Researcher: The target is a DUF1279 domain-containing protein from Stentor coeruleus, possibly just one domain of it. Its site is mostly helical, mixing hydrophobic side chains with lysines.

Target sequence: MASLFENWKKHLEEIGIDKNQIIKGTFVFTGIASLYVTSLWGLCYVLSPTRYLVNTIKWNYLTKAYENGMMKAKEAKFLQKMPEQYRGRLTLSFGEMLALKVVLAPVGLPFKVWLTVKIMQVTNQR

Starting minibinder: EPFSEEEVKKQAKELIEKLEKRGGKDDEKLIALLKFLLKQLDNGDYFVDPDDFAFVIFAIEIVIED

Modeller: Everything said here about structures and binding comes from computational prediction, not measurement.

Researcher: What does K to M at position 29, in the binder's second helix, do?

Modeller: It is predicted to improve binding. Both side chains lie against target F27, but uncharged methionine probably suits an aromatic neighbour better. This mutant becomes the running best.

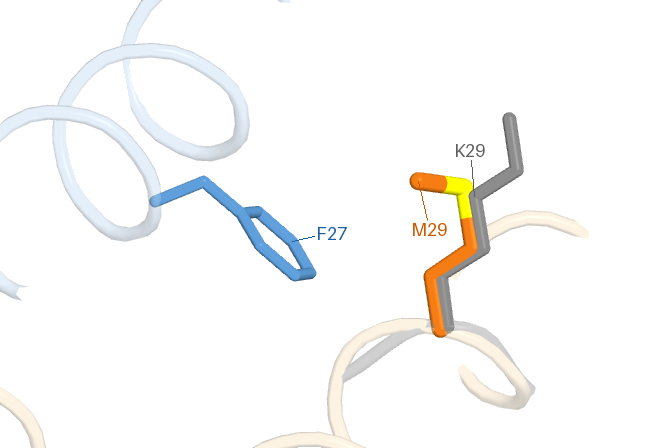
K to M at position 29 beside target F27, with the old side chain gray, the new one orange and target residues blue. Throughout, dashed lines are the polar contacts of just the one model drawn; the text counts only contacts that most of the models share.

Researcher: And D to A at loop position 45, with F to L at position 55 in the third helix?

Modeller: This is a better predicted binder, and both swaps carry forward. A45 still touches target F78 but loses aspartate's hydrogen bonds to the backbone of target K77 and F78, while binder N43 gains a backbone bond to F78. L55 keeps target W8 and F29, exchanging F5 and V113 for L109. Smaller side chains may settle more easily, though neither swap can be credited alone.

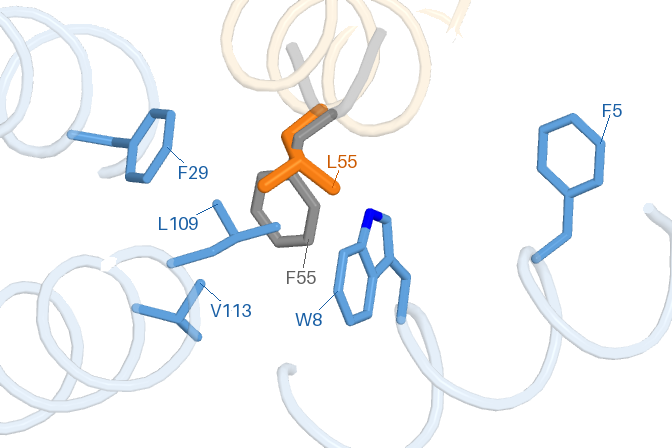
F to L at position 55, with target F5, W8, F29, L109 and V113.

Researcher: What about F to A at position 58, in the third helix?

Modeller: The swap is predicted to be tolerated, with no real gain, so F58 stays. The ring rests on target F5, which alanine only grazes, suggesting this contact contributes little.

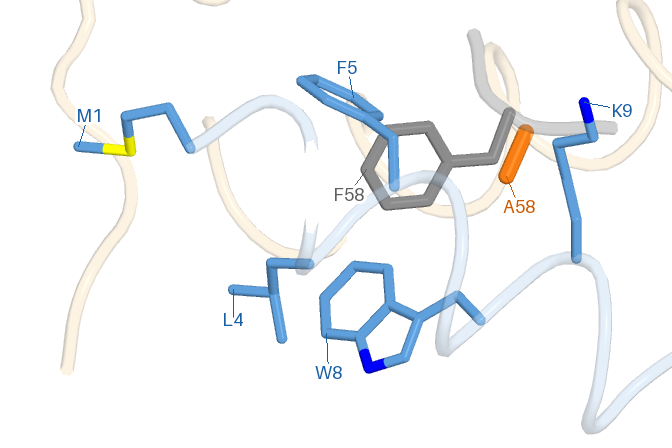
F to A at position 58, with target M1, F5 and W8.

Researcher: Take K to E at position 39 in the second helix and D to Q at position 51 in the third.

Modeller: The pair is predicted to be advantageous and joins the running best. Neither position holds a lasting target contact before or after, so contacts don't explain it. A more negative binder might suit the target's lysines.

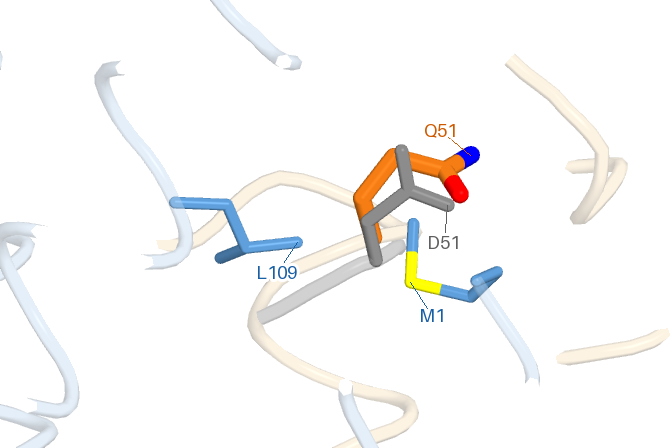
D to Q at position 51, with target M1 and L109.

Researcher: How does F to L at loop position 47 fare?

Modeller: It is predicted to impair binding severely. F47 nestles against target S34, V37, W41 and F78. Leucine only brushes A33, S34, V37 and T38, apparently unable to reach the aromatic residues.

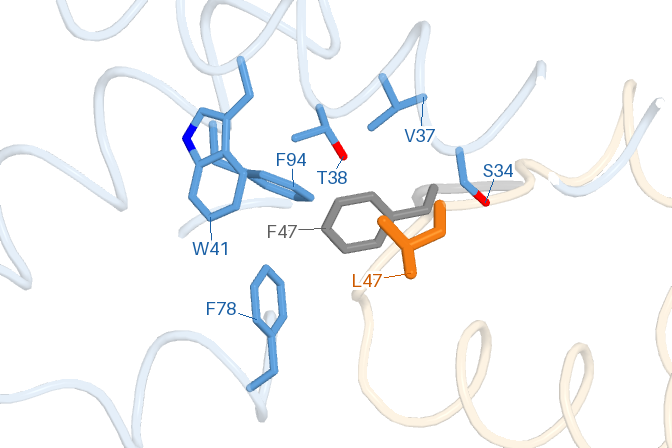
F to L at position 47, with target V37, W41 and F78.

Researcher: What of N to D at position 43 in the second helix, plus D to E at position 52 in the third?

Modeller: That mutant is predicted to bind more weakly. D43 keeps the backbone bonds to target K77 and F78. E52 keeps the salt bridges to target K101 and K112 but trades A33 for L109. Binder F47 also loses target W41 and F78, so either swap may disturb the loop.

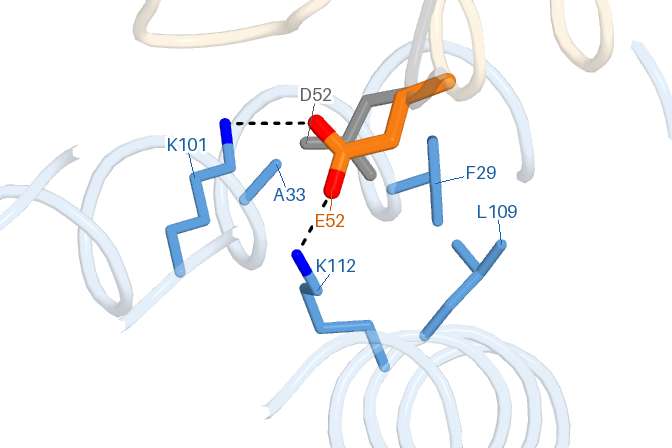
D to E at position 52, with target A33, K101, L109 and K112.

Researcher: Suppose F to L at position 47 accompanies D to E at position 52.

Modeller: Binding is far less likely, by the model. L47 misses target W41 and F78, while E52 retains its salt bridges but leaves A33. The leucine swap alone could account for a drop this large.

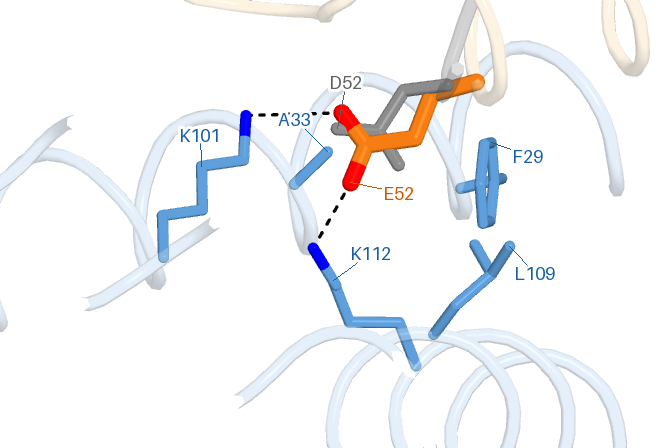
D to E at position 52, with target F29, A33, K101 and K112.

Researcher: And F to L at position 47 with D to N at position 66, the binder's C-terminus?

Modeller: This is a much poorer predicted binder. Neither residue at 66 engages the target consistently, and L47 merely skims the surface F47 filled, making the missing ring the likely cause.

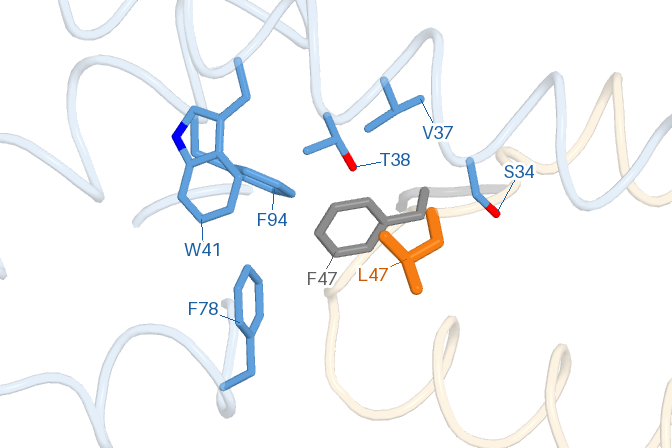
F to L at position 47, with target S34, V37, W41 and F78.

Researcher: What happens with F to W at position 47?

Modeller: It is predicted to impair binding. Tryptophan meets the same target residues, S34, V37, W41 and F78, so the contacts offer no explanation. Its larger ring may fit less comfortably.

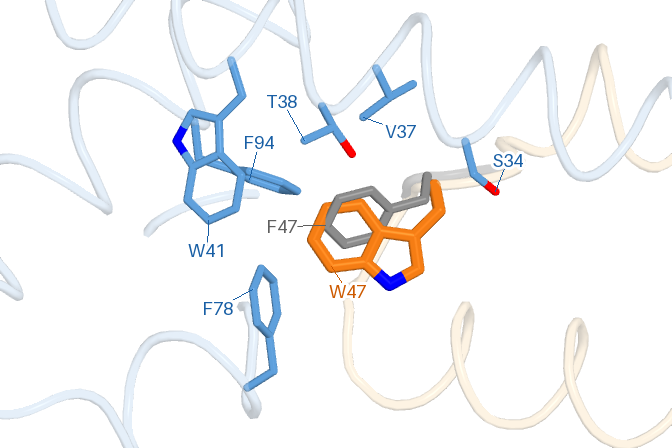
F to W at position 47, with target S34, V37, W41 and F78.

Researcher: How about V to I at position 56, in the third helix?

Modeller: Predicted binding is essentially unchanged. Both branched side chains sit against target T26 and F29, and the extra carbon finds no new partner. V56 stays.

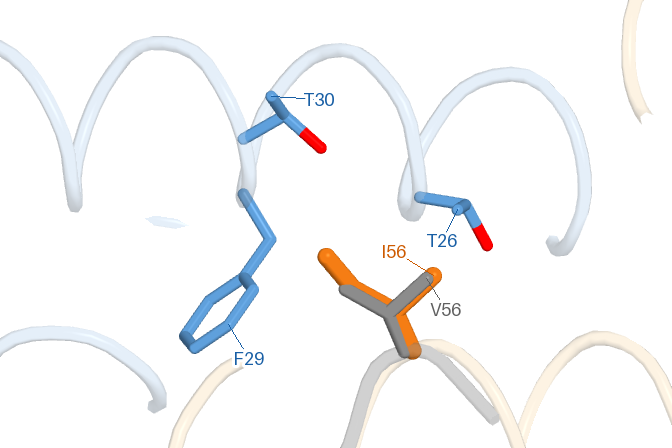
V to I at position 56, with target T26, F29 and T30.

Researcher: Consider N to D at position 43 with F to L at position 47.

Modeller: Together they are predicted to be damaging, though less so than leucine alone. D43 preserves the backbone bonds. L47 loses target W41 and F78 but sits properly against S34 and V37, which may soften the loss.

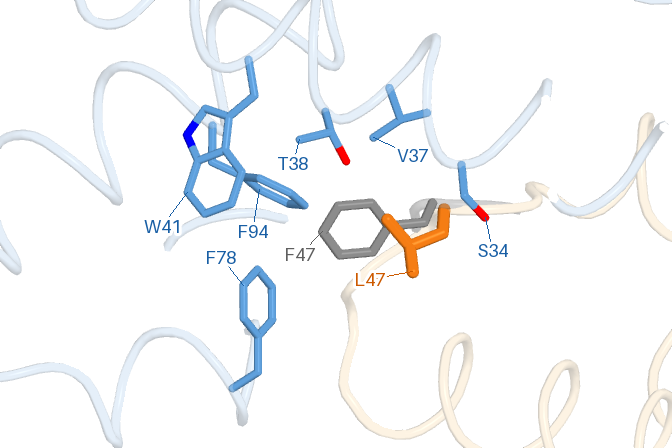
F to L at position 47, with target S34, V37, W41 and F78.

Researcher: What does F to H at position 47 give?

Modeller: The mutant is predicted to bind much more weakly. Histidine loses target W41 and F78 and makes only glancing contact with A33, S34 and V37. Its ring is probably too small and polar for this patch.

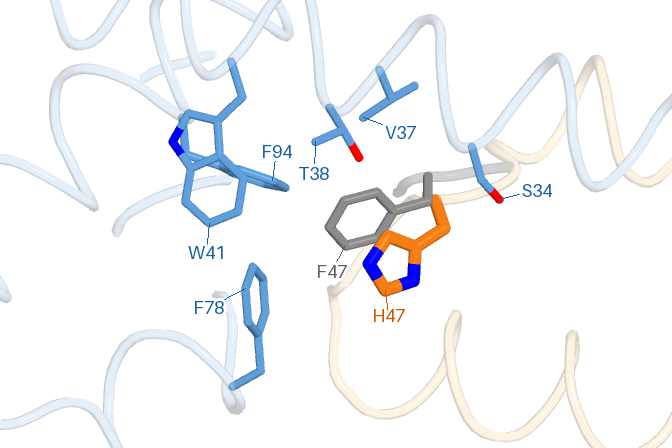
F to H at position 47, with target S34, V37, W41 and F78.

Researcher: And D to E at position 52 with V to I at position 56?

Modeller: That makes a poorer predicted binder. I56 keeps valine's partners. E52 keeps its salt bridges but shifts from target A33 to L109, and binder L55 loses target F29. Since isoleucine alone is neutral, the longer acid is the likelier cause.

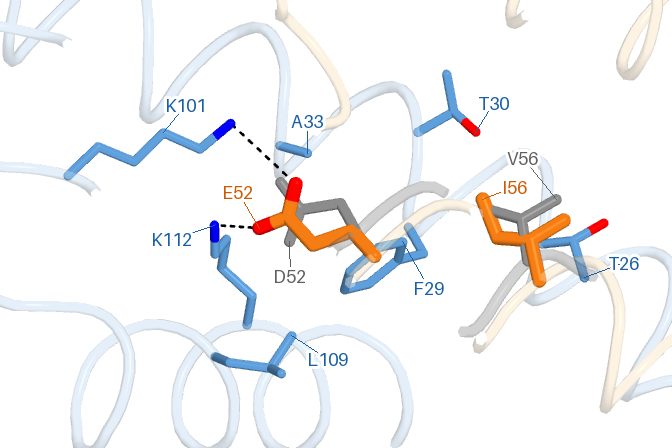
D to E at position 52 and V to I at position 56, with target T26, F29, A33, K101 and K112.

Researcher: What about A to D at position 45 with L to F at position 55?

Modeller: Restoring these starting residues is predicted to be highly damaging. D45 regains its hydrogen bonds, but binder N43 loses its backbone bond to target F78. F55 keeps target F29, exchanging F5 and L109 for V113. The recovered bonds apparently cannot offset the altered fit.

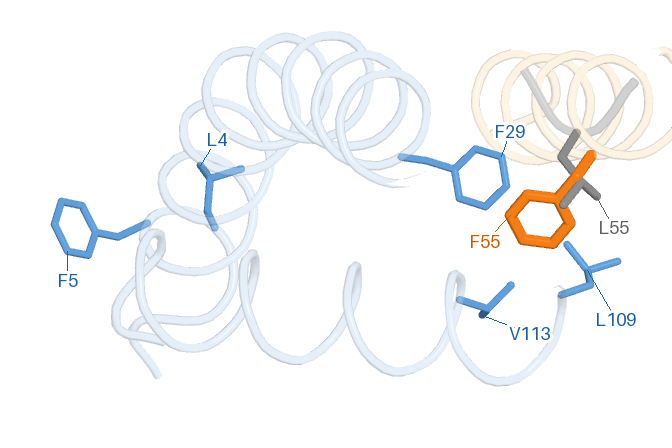
L to F at position 55, with target F5, F29, L109 and V113.

Researcher: Take D to E at loop position 49 with L to F at position 55.

Modeller: This mutant is far less likely to bind, by the model. E49 keeps the salt bridge to target K101 and adds one to K112, while F55 again trades F5 and L109 for V113. The recurrence casts suspicion on phenylalanine here, without isolating it.

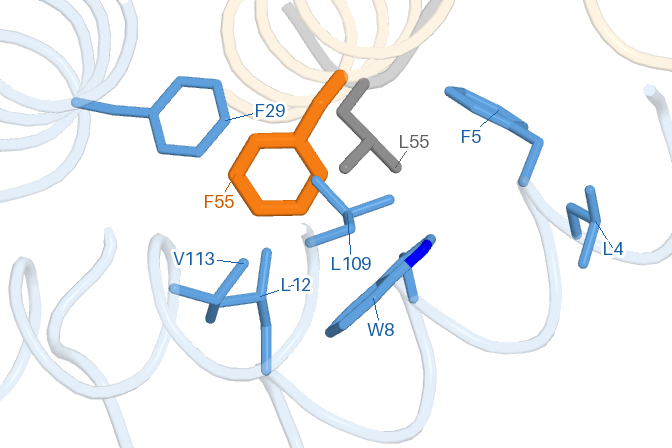
L to F at position 55, with target F5, F29, L109 and V113.

Researcher: How do A to Y at position 45 and F to Y at position 47 fare?

Modeller: They are predicted to impair binding greatly. Y45 touches target F78, as alanine does, but Y47 keeps only S34, losing V37, W41 and F78. Either its hydroxyl or the bulk at 45 could push the ring out.

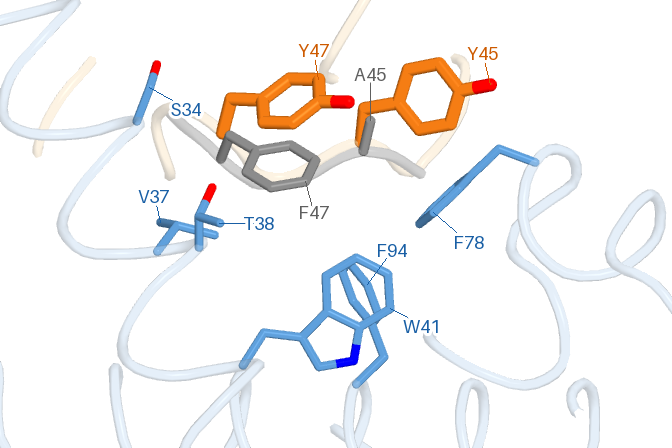
A to Y at position 45 and F to Y at position 47, with target S34, V37, W41 and F78.

Researcher: And R to Q at position 22, in the first helix?

Modeller: The swap is predicted to be neutral, so R22 stays. Arginine lies near the like-charged target K19, whereas glutamine has no consistent partner. Any repulsion seems unimportant.

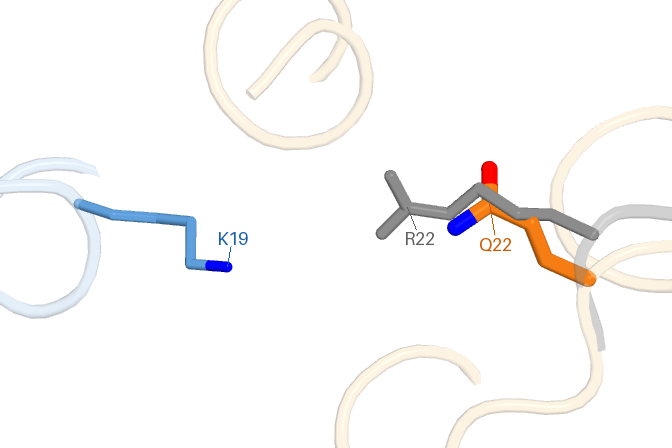
R to Q at position 22, with target K19.

Researcher: Which design comes out best overall?

Modeller: The one carrying M29, E39, A45, Q51 and L55. It is a far better predicted binder than the start, with a confidently modelled interface.

Final sequence: EPFSEEEVKKQAKELIEKLEKRGGKDDEMLIALLKFLLEQLDNGAYFVDPQDFALVIFAIEIVIED

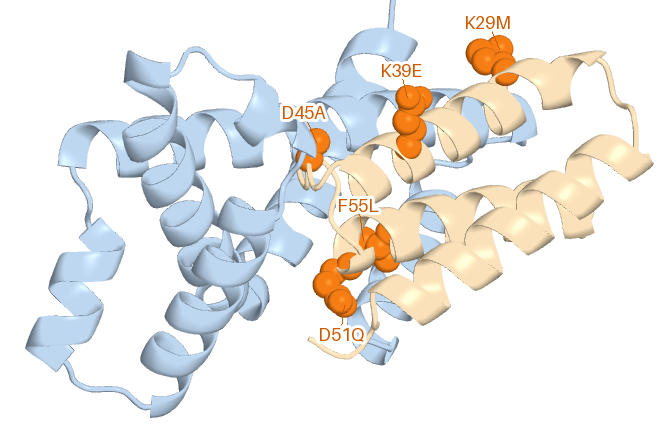
The final complex, with the target pale blue, the binder pale orange and side chains that differ from the start as orange spheres.

Researcher: What does this target want from a binder?

Modeller: The predictions favor phenylalanine at binder position 47, against target V37, W41 and F78. Nearby, they favor alanine at 45 together with leucine at 55, plus methionine at 29 beside target F27. Binder D49 pairs with target K101 and D52 with K101 and K112, while N43 bonds to the backbone of target K77 and F78. The E39 and Q51 pair is favored without steady contact, and the swaps at 22, 56 and 58 matter little.

The predictions argue against leucine, histidine or tryptophan at 47. Tyrosine there, glutamate at 52 and phenylalanine at 55 also look worth avoiding, though that evidence comes only from combined swaps.